A phenylalanine on a β-strand, flanked by helices bearing methionines and leucines, marked this site on bacterial 6,7-dimethyl-8-ribityllumazine synthase, an enzyme of riboflavin biosynthesis. All structures and binding outcomes here were computed, and none was measured.

Target: MGQTELHFSDLHARASDLRLAVVAGRYNPRVADSLLEGALGALRELGLSEGQVEIFRVPGAFELPLLAKELAQIGSFDAIVCLGAVIRGDTSHFDYVCEGVTQGLMQAMLQTQVPMAFGVLTTEDEAQALARSGRNEHNKGREAALTAVEMALLQQRIRHGKPA

Starting binder: MNFDDIEKIKNPEELEILYYQLFRMYESLADNGASEETKEIILEMLERVFKKLKEVKEEKKKKQ

Predicted complex (target, then binder):
């Protein structure tokens, strides 16, 4: 498989017509807020205005699939950015939460066919989570936002064809 | 999770998008130390999407 790379200029040219939902958990707020900031920063760099982005907060990552599915079913969003942090030391149910979020979002995407970008950290400790939510280009919230925009645009091409 | 939803998808480009989405999920889980059982859930889905993509492409060739 060859590498396919979208440049920011390509995404920026088409992102101005998109409407995105960002759903972020509150649990582990130092990490979760940094993921959200990274995602919102990426969307601003792509040229999405505040009116194009709606932010929803939920208690934790386990609550992401239900809200993401409901938002997708409304039909107002071209993609959904899902953000959260699950850190093994914080919960005795780490594996169950991670599996539940993963399966729930996969099922929601299959059933609604709305892109749902996975920006949920599932790490062994807070240090690993902070390393993946820094103020840099490797922030996983930033990466999830970029993926959401890319997939929304690609899906629009498939369903509506390319502009003449 | 219901693999039967994949069988309803007839557009090969939608299957390719789904494959890419699932691969990005797998990368996130692998990078974060998720259990092998959690990663296997996505790998099984990736395999089924790929098989369906191959089937859809072959069906379109036969209709041409």
């Amino acid at each position: 498989m060859g590498q396919t790379e979208l440049h920011f200029s390509d995404l920026h040219a088409r992102a101005s017509d998109l409407r995105l939902a960002v759903v972020a958990g509150r649990y582990n707020p130092r990490v979760a807020d940094s993921l959200l900031e990274g995602a919102l920063g990426a969307l601003r760099e792509l040229g999405l205005s505040e009116g194009q982005v709606e932010i929803f907060r939920v208690p934790g990552a386990f609550e992401l699939p239900l809200l993401a599915k409901e938002l997708a079913q409304i039909g107002s969003f071209d993609a959904i950015v899902c953000l959260g942090a699950v850190i093994r030391g914080d919960t005795s149910h780490f594996d169950y939460v991670c599996e539940g979020v993963t399966q729930g979002l996969m099922q929601a995407m299959l059933q609604t066919q709305v892109p749902m970008a996975f920006g949920v950290l599932t790490t062994e400790d807070e240090a690993q989570a902070l390393a993946r939510s820094g103020r840099n280009e490797h922030n996983k919230g930033r990466e999830a936002a970029l993926t959401a925009v890319e997939m929304a645009l690609l899906q629009q091409r498939i369903r509506h064809g390319k502009p003449a | 999770m219901n693999f039967d939803d994949i069988e309803k998808i007839k557009n090969p480009e939608e299957l390719e998008i789904l494959y890419y989405q699932l691969f990005r999920m797998y990368e996130s889980l692998a990078d974060n130390g998720a259990s092998e059982e959690t990663k296997e859930i996505i790998l099984e889905m990736l395999e089924r999407v790929f098989k369906k993509l191959k089937e859809v492409k072959e069906e379109k060739k036969k209709k041409q």

The 64-residue binder laid its second and third helices across that phenylalanine, target F118, and its neighbors.

The first mutant was R24K/S28A, in helix 2. R24 had hydrogen-bonded to target T147, and S28 had grazed F118. Predicted affinity rose, making this the current lead. K24 stayed against T147 without the hydrogen bond, while A28 packed on F118, where a methyl plausibly suited the ring better than a hydroxyl.

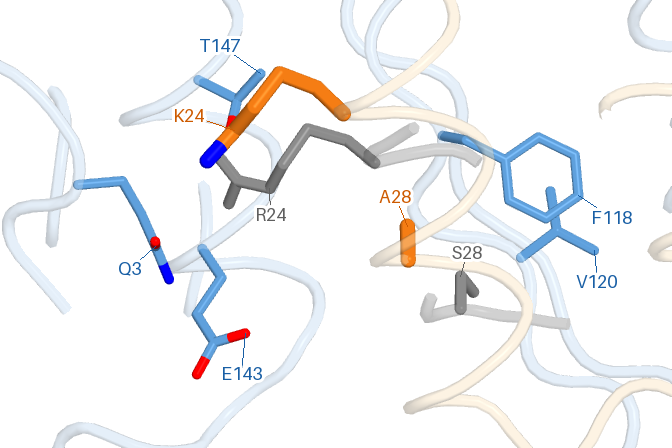
R24K/S28A near target F118 and T147, with old side chains gray, new ones orange and target residues blue. In every panel, a dashed line is a polar contact in that particular model; the description keeps to bonds found in a majority of the models.

M45V shortened a helix 3 residue lying on target M106 and L110. It was a better predicted binder and was kept. Valine touched the same residues, so the contacts did not explain the gain.

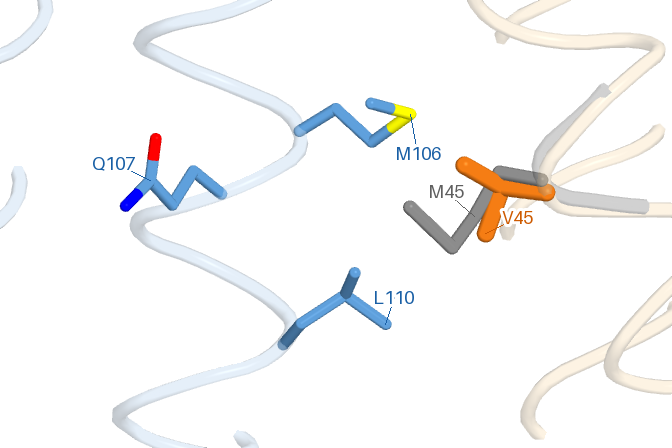
M45V beside target M106 and L110.

I17F/M25F replaced I17, which touched target L154 and I158, and M25, which touched M106, M109 and F118. The pair came out ahead in the prediction and was carried forward. F17 added M151 and Q155, while F25 traded M106 for L105. Broad, rigid rings probably filled these greasy patches better, though neither was tested alone.

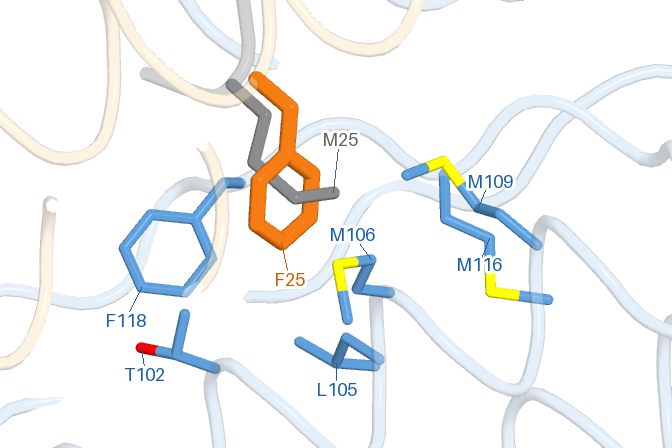
M25F among target L105, M109 and F118.

T38I altered a helix 3 residue resting on target T102. It was predicted to be neutral and was set aside. Isoleucine also reached C98 and E99, to no evident benefit.

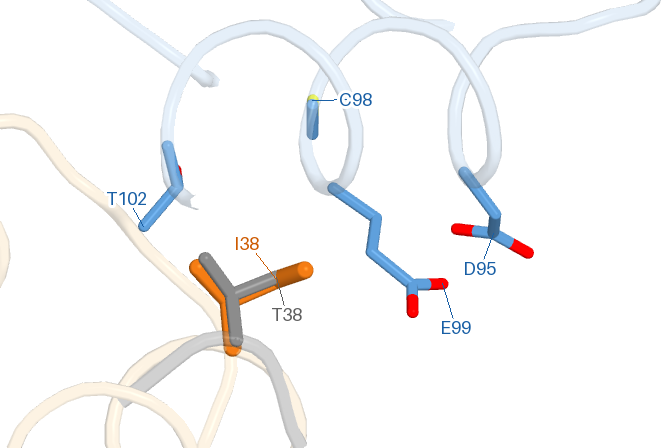
T38I near target C98, E99 and T102.

N32A removed an amide that hydrogen-bonded to the backbone of target F118 and V120. Predicted affinity fell sharply. Alanine kept L121 and a backbone link to T122 but lost both side-chain bonds, suggesting that the strand's backbone needed a polar partner.

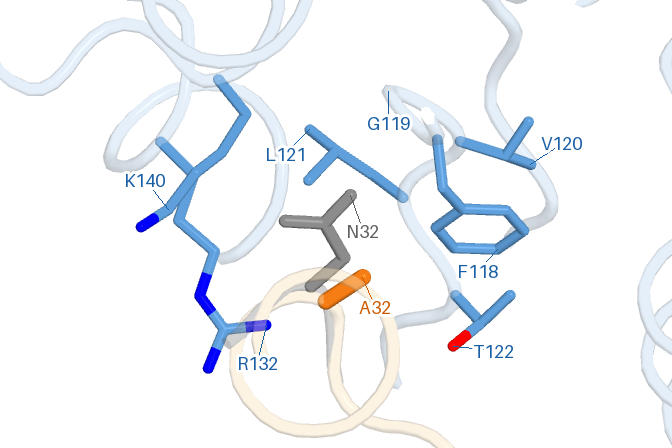
N32A beside target F118, V120, L121 and T122.

In N2Y/E16F/D31E, neither N2 nor E16 had held a steady contact, while D31 bonded through its backbone to target R132. The mutant was a poorer predicted binder. Y2 hydrogen-bonded to Q103, F16 touched the target's M1, and E31 formed a salt bridge with K140 while still near acidic E143. These added contacts left the loss unexplained.

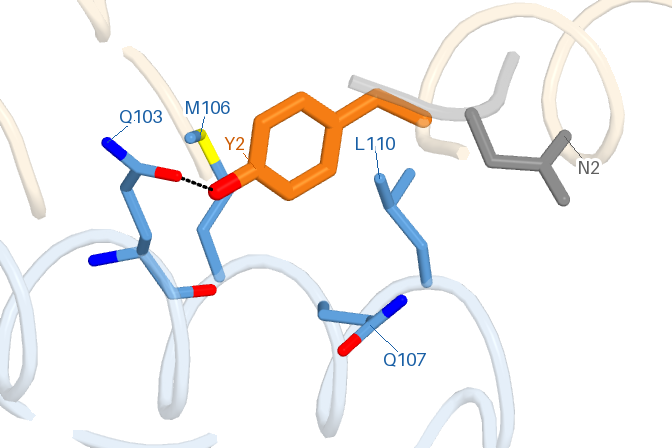
N2Y near target Q103, M106, Q107 and L110.

L15R/F25I/A28K changed L15, which had no stable contact, along with F25 and A28, both against target F118. It came out far behind in the prediction. No reliable binding position emerged, so there were no contacts to read. A long, charged lysine in alanine's place may have crowded F118, but the other changes could also have contributed.

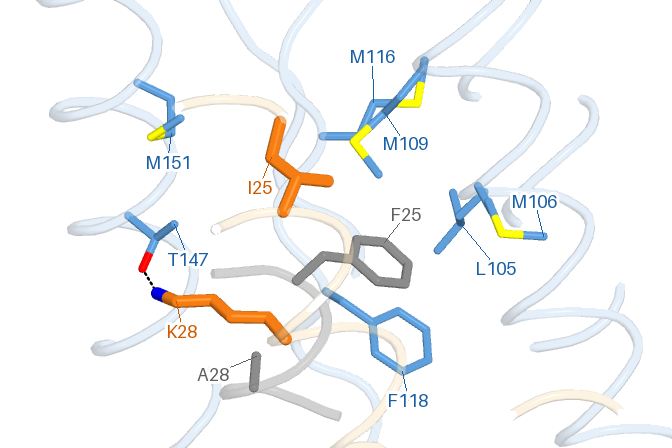
F25I/A28K near target L105, M109 and F118.

N2D/I9E/E16F/Y19F lay at the periphery: I9 brushed target Q113, Y19 touched the target's M1, and N2 and E16 had no regular partner. It was predicted to be deleterious. D2 grazed Q107 and the other three made no lasting contact, leaving no clear culprit.

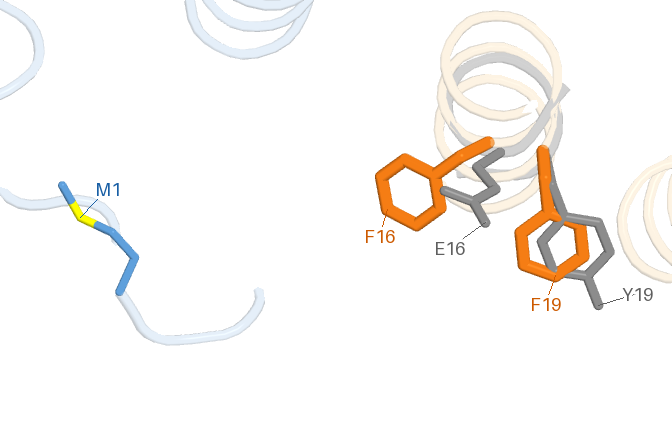
E16F/Y19F near target M1.

N2D was then tried alone, again replacing the unengaged asparagine. Predicted affinity was essentially unchanged, and the current lead stood. Aspartate only skimmed target Q107, so the previous loss probably involved the other changes.

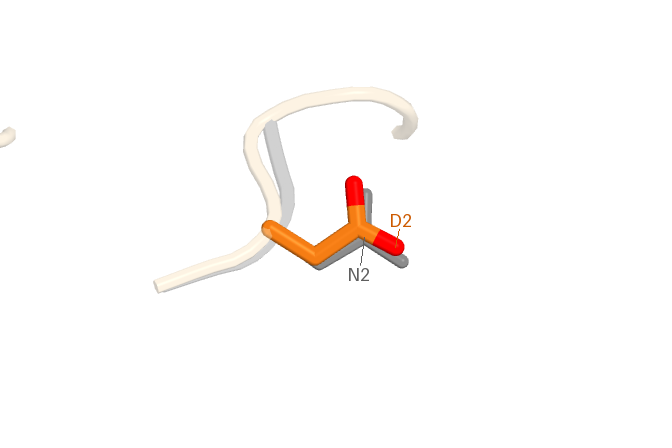
N2D, with no target residue close enough to be drawn.

M1I/Y20A/I41L replaced binder M1, on target M106; Y20, on T4, M151 and L154 and hydrogen-bonded to E150; and I41, on E99 and Q103. This was a much poorer predicted binder. I1 added Q107, L41 traded E99 for M106, and A20 scarcely reached M151. Binder N32 also lost its bond to the F118 backbone, hinting at a shifted fit.

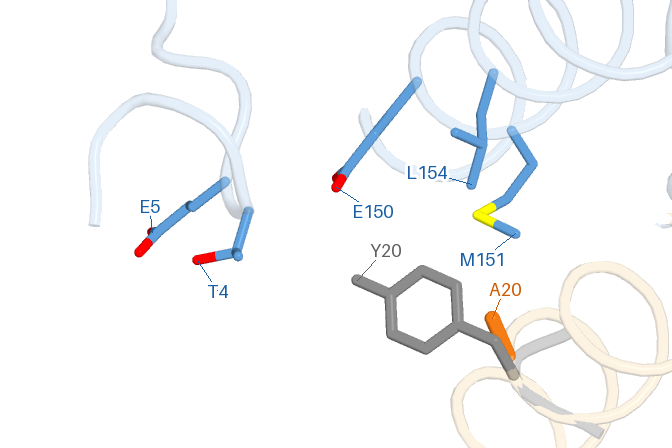
Y20A near target T4, E150, M151 and L154.

Y20A/Q21A/L29Q/L43R removed the same tyrosine, together with Q21, on target M109, P115 and M151; L29, on T102 and F118; and the unengaged L43. Predicted affinity rose, and this became the current lead. The alanines made only glancing contact and R43 none that lasted, while Q29 hydrogen-bonded to T102 and stayed on F118. That bond may have helped, or smaller side chains may have let the helix settle. Losing Y20 was evidently tolerable in this company.

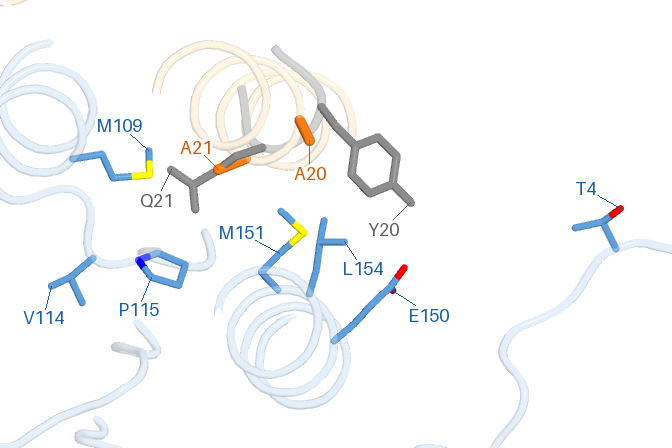
Y20A/Q21A near target M109, P115, M151 and L154.

A34M enlarged a residue in the loop after helix 2 that just reached target T122. It was predicted to be strongly deleterious. Methionine merely brushed T102, F118 and T122, and binder E14 and L18 lost touch with Q113. Bulk in this turn perhaps displaced the helix.

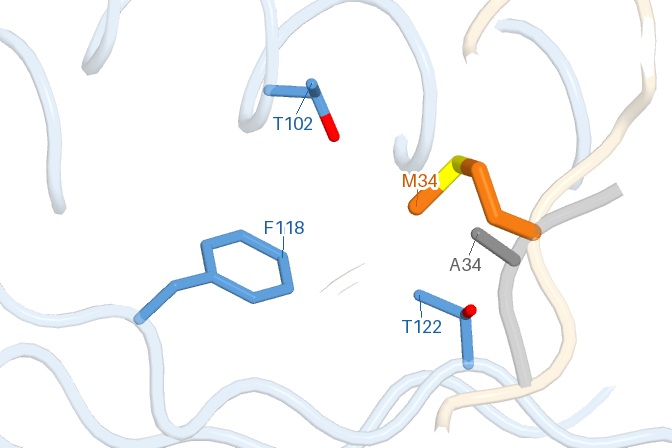
A34M near target T102, F118 and T122.

E13L/E14T/T38I changed E13, on target I158; E14, hydrogen-bonded to Q113; and T38, on T102. It came out ahead in the prediction and took over as the current lead. L13 stayed on I158, T14 packed on Q113, and I38 again added C98 and E99. Since T38I alone had been neutral on an earlier lead, the glutamate replacements were the likelier cause, with leucine a natural match for nonpolar I158.

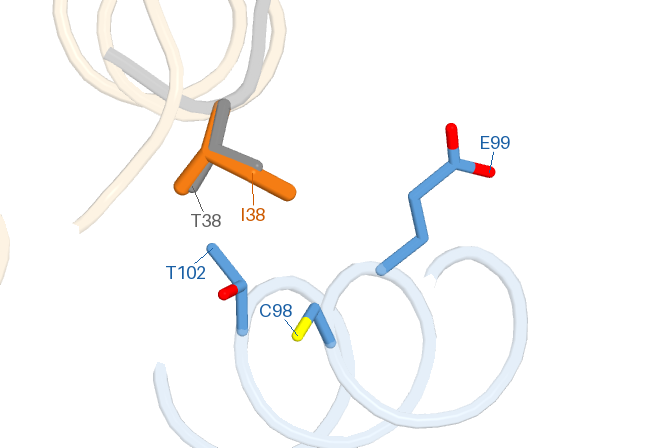
T38I near target C98, E99 and T102.

I42H replaced a helix 3 residue packed between target T102 and M106. Predicted affinity fell steeply. Histidine retained only M106, and its flat, polar ring was probably a poor substitute for a branched hydrocarbon.

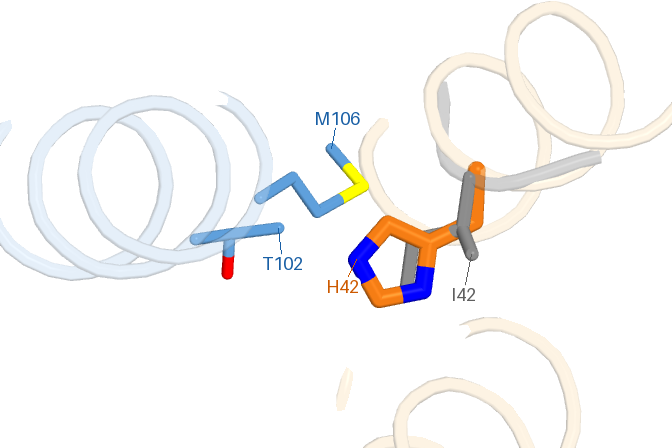
I42H beside target T102 and M106.

M1V/D5G/E16F changed binder M1, now on target Q107; D5, hydrogen-bonded to Q111; and the unengaged E16. The mutant came out far behind in the prediction. V1 moved to Q103, G5 lost Q111, and F16 touched I158. Binder F3 came onto M106, Q107 and L110, suggesting that glycine had loosened helix 1 and let it rearrange.

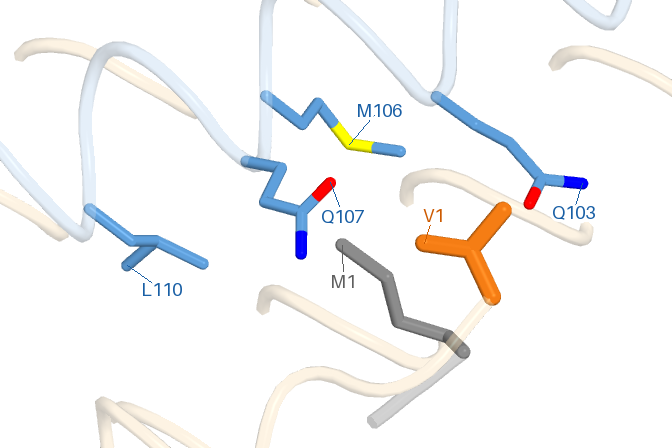
M1V near target Q103, M106, Q107 and L110.

Q29A/G33Q replaced Q29, bonded to target T102, and loop residue G33, which skimmed T122. It was a poorer predicted binder. A29 kept F118 but lost T102, and Q33 reached R132. Binder N32 lost its bonds to F118 and T122, perhaps because the turn depended on glycine's flexibility.

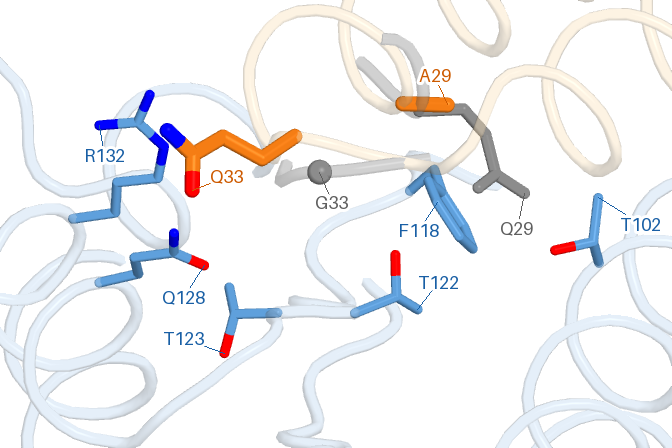
Q29A/G33Q near target T102, F118, T122 and R132.

The best design overall was thus the E13L/E14T/T38I mutant, which also carried I17F, Y20A, Q21A, R24K, F25 from M25F, S28A, L29Q, L43R and M45V. It was a far better predicted binder than the start, with a confidently modelled interface.

Final binder: MNFDDIEKIKNPLTLEFLYAALFKFYEAQADNGASEEIKEIIREVLERVFKKLKEVKEEKKKKQ

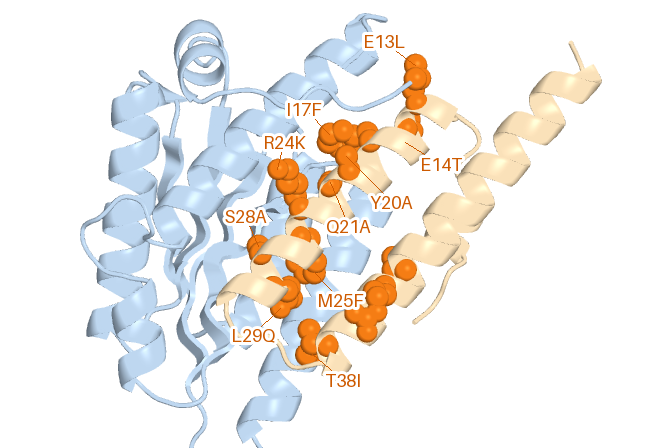
The final complex, with the target pale blue, the binder pale orange and side chains that differ from the start as orange spheres.

For this target, the predictions favored a nonpolar core with polar anchors at its edges. The core had aromatic rings at binder 17, against target M151, L154 and I158, and at 25, against L105, M109 and F118. A small residue at 28 lay on F118, and branched hydrocarbons at 42 and 45 covered M106. The clearest anchor was binder N32, bonded to the target strand's backbone, with Q29 on T102 and D5 on Q111 as probable support.

The predictions argued against removing the amide at binder 32, putting a polar ring at 42 or adding bulk at 34. Evidence against lysine at 28, glycine at 5, glutamine at 33 and phenylalanine at 16 came only from combined changes and was less certain. Extra contacts at the rim did not by themselves raise predicted affinity.